User: The target is a WD40 repeat domain-containing protein from Verrucomicrobiaceae: MNFTNPSVRLVDEACYSFGSADNRCRYPVEVNLSEGFRPSSVLGLLVDDVPTIVVGSGGTGGGHDDSLLRLGAVIYFVVGRHVCRFSLGMDRLDWTLATDEYACFGIHHCQVHDCLISHGELAICRFSPDGEILWSAGGADIFSEGFALHDDFIEAVDFNGRRYRFDHATGRPMDR

The starting design is a 74-residue minibinder: LNITATADFDAGTITAELDDGYTLKEIIVPIPQDDKITAAIEFYDPDGNFRVYHAQVVRDGDEQTATVKEAPYR

This is the structural model for those sequences.
């Protein structure tokens, strides 16, 4: 185990059957956030290439570049509509948090404001390191066409090209 | 890939037709609206790869206009 900087990656486990002994890759910890129903999104977390935890959730999506955010010894990662926090040194899932009713596209850290932001299909959400939603903001349509953190606002673009600017502290709409 | 999307505004649903060899998995409508239906169309391509497109159908009188585009990855 790498005590200072273990490698981490998410892998797609779409064929994983929770509670089954017959999976090709076995995870010592299984978390099905779909409450016993078949999840629509399943991702495995590998730490130093060792299968560590597999998580299933409702919602759309597989792993991609914005699905995993590492801050020191802490990993935030997305599975379906949930954001999960994982402590590397303890190999411990700290909490899970549904940040969107449908799908979370990514997790972002703003250094200027020291805030954690999730970009979801229906909602832009600020959450705390303790797993609390601080605010959640929606739009007139799905946030499918763009997302960017700026020093002075959070930008999202919906399906029709409408641009939204949200205040980091409050989530309220801002003028240009 | 050609996806044809048609809405039933009374039911609040979208029907999608895909090219041969593509397999529809699910159509999900996150926001129902009176004259606009937006959906995620989940499917598998002929190689078995999972893919998602977004479709929006807008009603203007007795006309429907569909916009279909691949959902972006982040």
């Amino acid at each position: 185990m790498n005590f200072t900087n273990p490698s981490v990656r998410l892998v797609d486990e779409a064929c994983y059957s929770f509670g089954s002994a017959d999976n090709r890759c076995r995870y010592p910890v299984e978390v099905n956030l779909s409450e016993g129903f078949r999840p629509s999104s399943v991702l495995g977390l590998l730490v130093d290439d060792v299968p560590t935890i597999v998580v299933g959730s409702g919602g759309t999506g597989g792993g991609h570049d914005d699905s995993l955010l590492r801050l020191g010894a802490v990993i935030y990662f997305v599975v379906g509509r949930h954001v999960c926090r994982f402590s590397l040194g303890m190999d411990r899932l700290d909490w899970t948090l549904a940040t969107d009713e449908y799908a979370c596209f990514g997790i972002h850290h703003c250094q200027v404001h020291d805030c954690l932001i999730s970009h979801g299909e229906l909602a832009i959400c600020r959450f705390s390191p303790d797993g609390e939603i601080l605010w959640s903001a929606g739009g007139a349509d799905i946030f499918s066409e763009g997302f960017a953190l700026h020093d002075d606002f959070i930008e999202a673009v919906d399906f029709n090209g409408r641009r939204y600017r949200f205040d980091h502290a409050t989530g309220r709409p801002m003028d240009r | 890939l050609n996806i044809t999307a048609t809405a039933d505004f009374d039911a609040g649903t979208i029907t999608a037709e895909l090219d041969d060899g593509y397999t529809l998995k699910e159509i999900i409508v996150p926001i129902p609206q009176d004259d606009k239906i937006t959906a995620a169309i989940e499917f598998y391509d002929p190689d078995g790869n999972f893919r998602v497109y977004h479709a929006q159908v807008v009603r203007d009188g007795d006309e429907q206009t569909a916009t279909v585009k691949e959902a972006p990855y982040r």

How does it sit?

Expert: Its strands and loops lie mainly against target loops. Binder Ile28 and Pro30 meet target Tyr102, while binder His54, Gln56, Thr67 and Lys69 gather around target Phe159. Binder Lys36 and Lys69 form salt bridges with target Asp141 and Glu145, respectively. All structures and binding outcomes here are predictions, with no affinity measurements behind them. Each round tests one binder swap against the baseline, the best design so far.

User: What's p.Gln56Glu likely to do to binding?

Expert: Likely diminish it sharply. Gln56 hydrogen-bonds to target Asp141 and rests against target Phe159. The variant has no reliable modelled placement, but a negative charge beside that aspartate is a plausible cause.

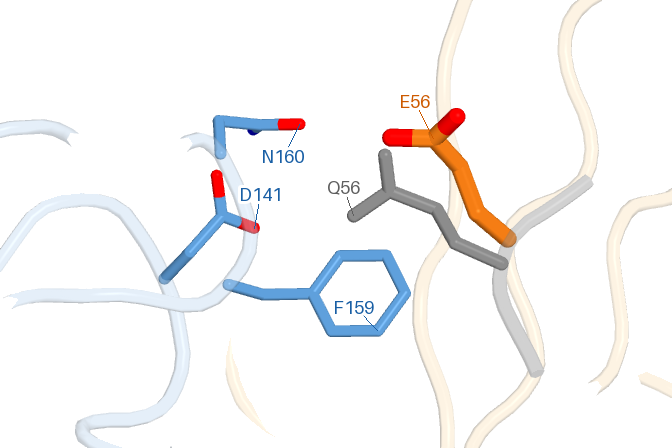
The p.Gln56Glu swap, old side chain gray and new orange, with target Asp141, Phe159 and Asn160 in blue. Here and below, any dashes link polar atoms that lie close in one sampled model; the description keeps to bonds found in a majority of the models.

User: Does p.Lys69Met disrupt association with the target?

Expert: Yes, severely in the prediction, which leaves the binder's position uncertain. Lysine pairs with target Glu145 and lies along target Phe159. Methionine has comparable reach but no charge, suggesting that the salt bridge matters.

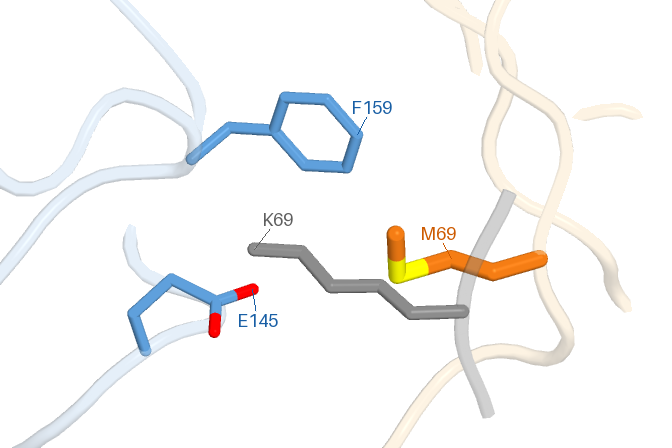
The p.Lys69Met swap near target Glu145 and Phe159.

User: Is p.Thr67Phe likely to make the binder stickier?

Expert: No, likely less sticky. Threonine nestles against target Phe159, whereas the new ring only grazes it, and binder Val52 loses target Thr60. Phenylalanine may be too bulky for this strand position.

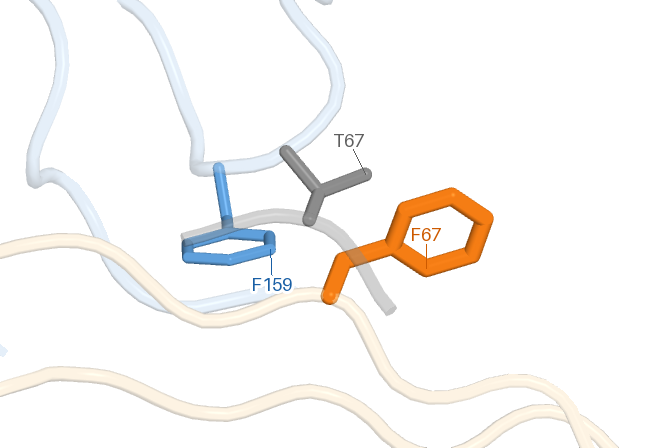
The p.Thr67Phe swap near target Phe159.

User: Describe how the p.Tyr73Leu variant binds compared with the baseline.

Expert: It is predicted to bind more weakly. This loop residue trades target His64 for target Phe105, His119 and Ser144, while binder Val52 leaves target Thr60. The new neighbors apparently don't make up for those losses.

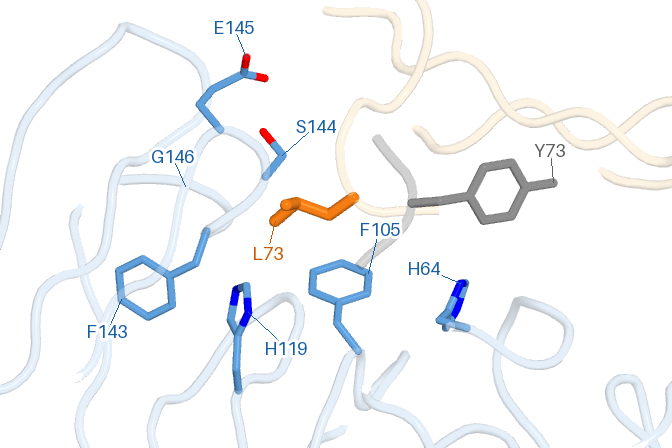
The p.Tyr73Leu swap among target His64, Phe105, His119 and Ser144.

User: What's p.Lys36His likely to do?

Expert: Likely diminish binding. The salt bridge to target Asp141 becomes a hydrogen bond, and the binder's Ile31 and Gln33 lose their loop contacts. Shorter and mostly neutral, histidine seems a poor substitute.

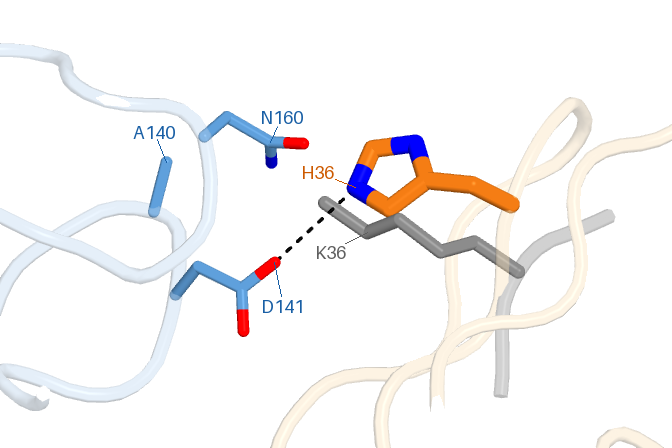
The p.Lys36His swap near target Ala140, Asp141 and Asn160.

User: Does p.Lys36Tyr disrupt association?

Expert: Yes, that is the prediction. Tyrosine hydrogen-bonds to target Asn160 instead of pairing with target Asp141, and binder Pro30 slips off target Tyr102. Again, a neutral bond appears not to replace the charge pair.

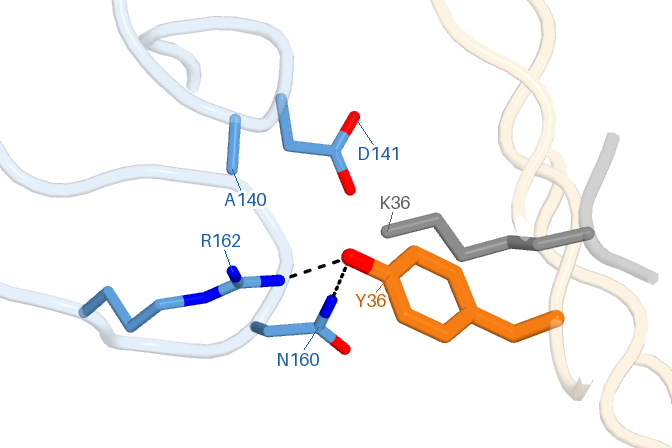
The p.Lys36Tyr swap near target Asp141, Asn160 and Arg162.

User: Is p.Ile31Val likely to make it stickier?

Expert: No, likely about unchanged, so the baseline stays. Isoleucine touches target Leu122 and Asp141, while the smaller valine makes no lasting contact. Those loop contacts seem dispensable.

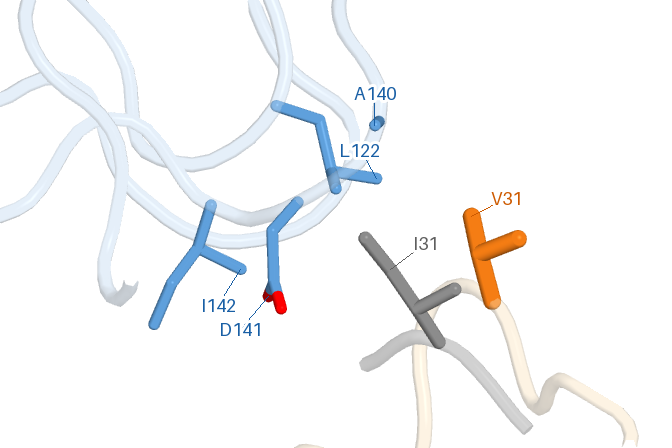
The p.Ile31Val swap near target Leu122, Asp141 and Ile142.

User: How does the p.Ile28Trp variant compare?

Expert: It is predicted to bind more tightly and becomes the baseline. Both side chains lie against target Tyr102. Aromatic rings can pack well together, but the unchanged contact doesn't itself explain the gain.

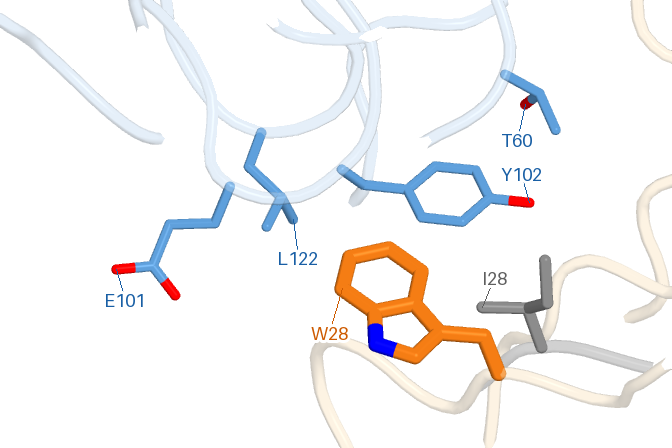
The p.Ile28Trp swap near target Glu101, Tyr102 and Leu122.

User: What's p.Lys36Thr likely to do?

Expert: Likely diminish binding. Threonine holds no steady contact where lysine reaches target Asp141, and binder Thr67 loses target Phe159. All three replacements give up the salt bridge, which points to a need for a long, positive side chain.

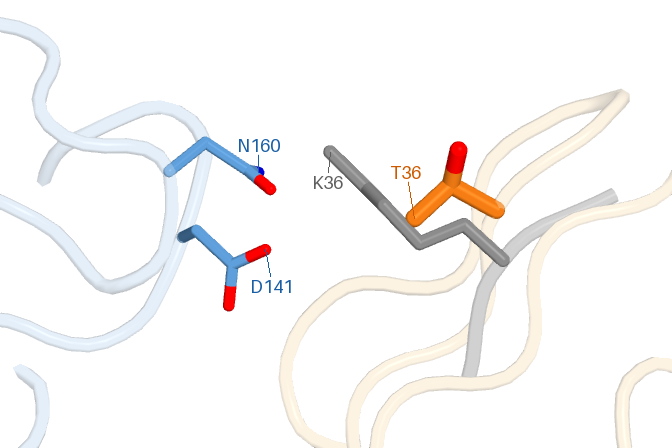
The p.Lys36Thr swap near target Asp141 and Asn160.

User: Does p.Arg74Gln disrupt association?

Expert: No, predicted association is essentially unaffected, and the baseline stands. The terminal arginine only brushes target Gly62, and glutamine only brushes target His64, so there is probably little to lose.

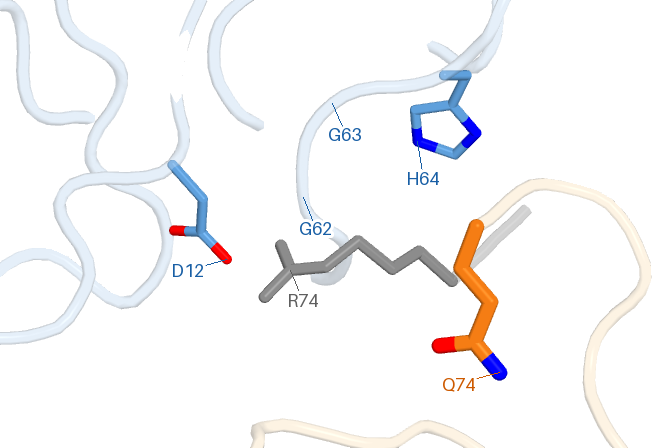
The p.Arg74Gln swap near target Gly62, Gly63 and His64.

User: Is p.Trp28Val likely to make it stickier?

Expert: No, likely much the same, and tryptophan stays. Valine still meets target Tyr102, and binder Ile31 picks up target Ile142. Since a small side chain does about as well, neither bulk nor aromaticity alone explains tryptophan's edge over isoleucine.

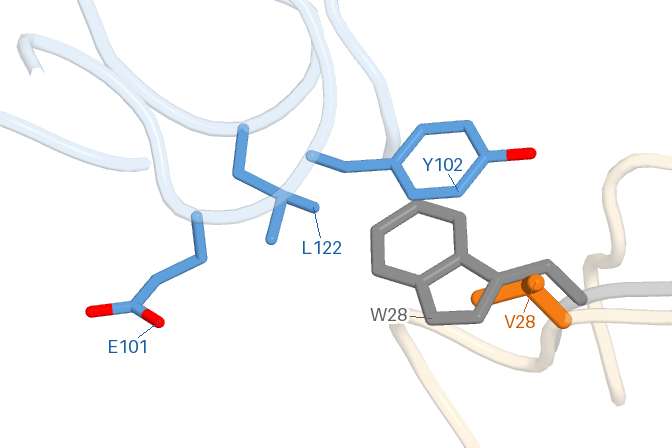
The p.Trp28Val swap near target Tyr102 and Leu122.

User: Describe how the p.Tyr73Pro variant binds.

Expert: About as the baseline does, by prediction, so it isn't kept. Tyr73 now lies against target Phe105 and His119, whereas proline touches target His64 and hydrogen-bonds to it through the backbone. Binder Pro72 takes over target Phe105, and binder Arg74 gains a backbone bond with target Gly62. This rearrangement may compensate in a way leucine's doesn't.

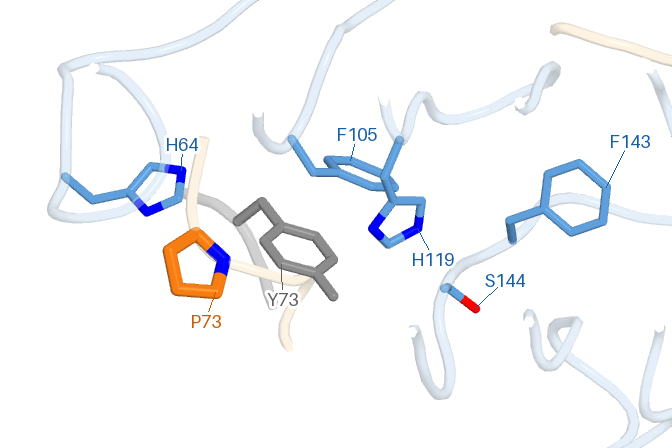
The p.Tyr73Pro swap among target His64, Phe105 and His119.

User: What's p.Ala40Lys likely to do?

Expert: Likely diminish binding. Lysine keeps alanine's contact with target Tyr102, adding a hydrogen bond to target Thr60 and a salt bridge to target Glu121. However, binder Lys36 loses its bridge to target Asp141. Accommodating the long side chain may cost more than it brings.

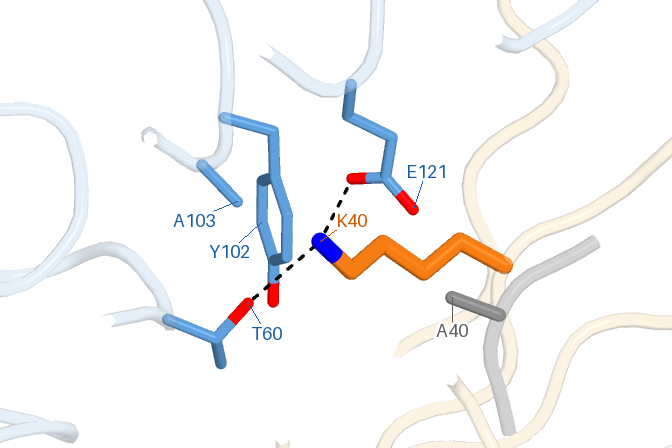
The p.Ala40Lys swap among target Thr60, Tyr102 and Glu121.

User: Does p.Val52Pro disrupt association?

Expert: Yes, it is expected to. Valine's contact with target Thr60 disappears, as do hydrogen bonds from binder Gln33, Thr38 and Gln56, despite some gains elsewhere. Proline lacks a backbone amide hydrogen and may distort this strand.

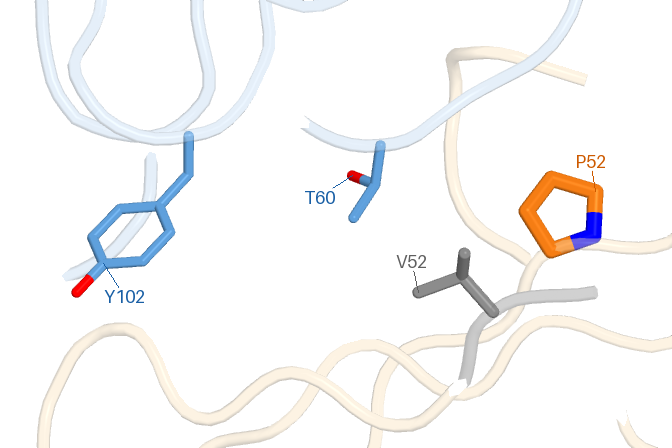
The p.Val52Pro swap near target Thr60 and Tyr102.

User: Is p.Ala40Tyr likely to make it stickier?

Expert: No, likely far less sticky. Tyrosine keeps alanine's contact with target Tyr102 and adds target Glu121. Those contacts don't explain the drop, though crowding would fit the lysine result too.

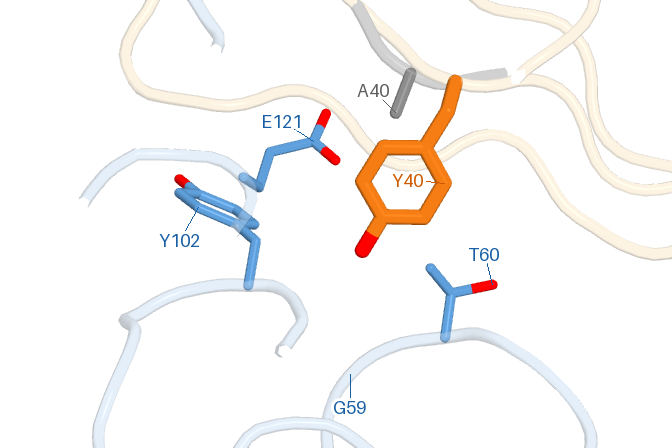
The p.Ala40Tyr swap among target Thr60, Tyr102 and Glu121.

User: How does the p.Pro72Lys variant compare?

Expert: It is predicted to bind more tightly and joins Trp28 in the baseline. Proline rests against target Ser144, whereas lysine hydrogen-bonds to the backbone of target Glu145. Binder Lys69 also gains a bond to target Phe159's backbone. These additions may outweigh the hydrogen bonds lost by binder Gln33 and Gln56.

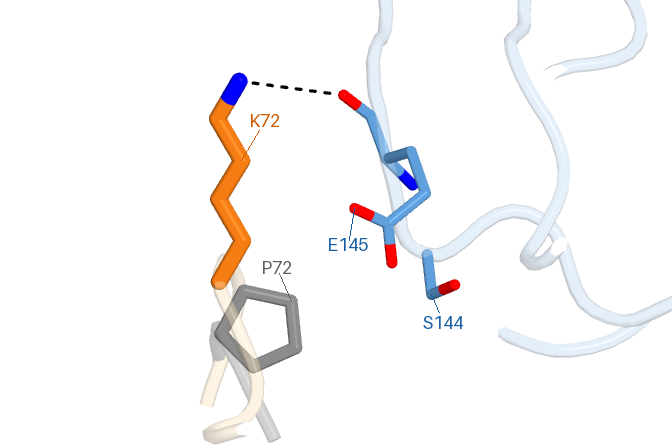
The p.Pro72Lys swap near target Ser144 and Glu145.

User: What's p.Ala40Asp likely to do?

Expert: Likely enhance binding, and it is carried forward. Alanine now just skims target Glu121. Aspartate contacts target Thr60 but sits near that glutamate's like charge, and binder His54 loses its bond to the glutamate. Meanwhile, binder Thr38 settles against target Asp141 and Phe159, and binder Gln56 regains a hydrogen bond to target Asn160. Compact size may matter more here than charge.

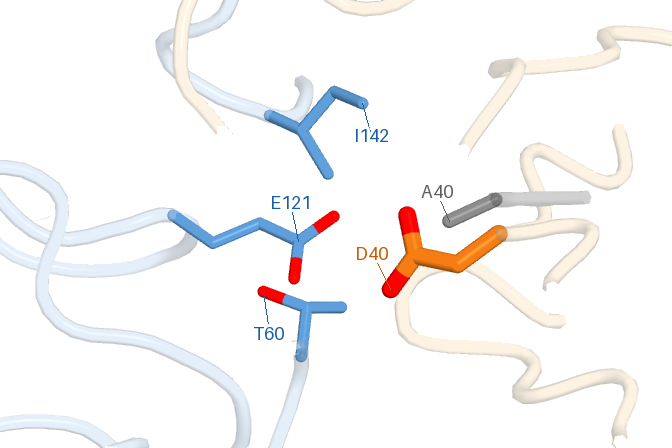
The p.Ala40Asp swap among target Thr60, Glu121 and Ile142.

User: Does p.Gln56Ala disrupt association?

Expert: No, predicted association hardly changes, and glutamine stays. Alanine still touches target Phe159 but drops the hydrogen bonds to target Asp141 and Asn160. Those bonds seem optional, so glutamate's earlier penalty probably reflects its charge.

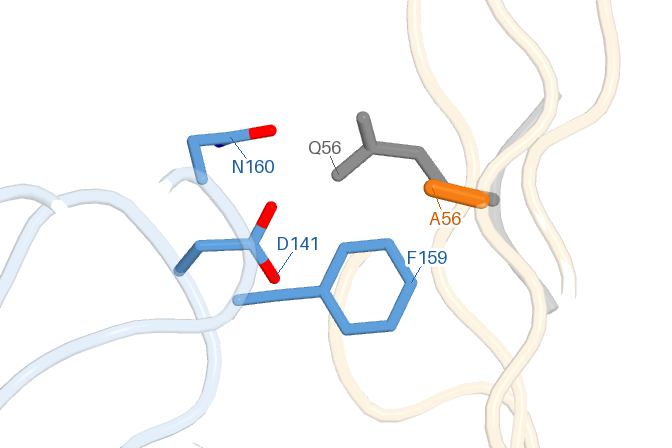
The p.Gln56Ala swap among target Asp141, Phe159 and Asn160.

User: Which design comes out best overall?

Expert: The one carrying p.Ile28Trp, p.Ala40Asp and p.Pro72Lys, with a confidently modelled interface and far better predicted binding than the start: LNITATADFDAGTITAELDDGYTLKEIWVPIPQDDKITADIEFYDPDGNFRVYHAQVVRDGDEQTATVKEAKYR

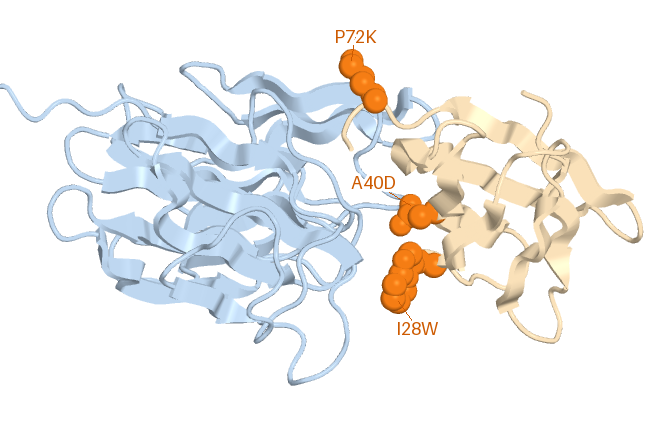
The final complex, target pale blue and binder pale orange, with the changed side chains as orange spheres.

User: What does this target want from a binder?

Expert: The predictions favor lysines at binder positions 36 and 69, pairing with target Asp141 and Glu145, and another at 72, reaching the latter's backbone. They favor a hydrophobic residue at 28 against target Tyr102, with tryptophan and valine comparable, and a compact one at 40, where aspartate does best.

Binder Pro30, Thr38 and His54 cover target Ile142, though none is varied here. Around target Phe159, threonine suits binder position 67, and neutral glutamine or alanine suits 56. Position 73 accepts tyrosine or proline, while 31 and 74 tolerate the swaps tried.

The predictions argue against losing either salt bridge, a negative charge at 56, large side chains at 40 or 67, leucine at 73, and proline in the strand at 52.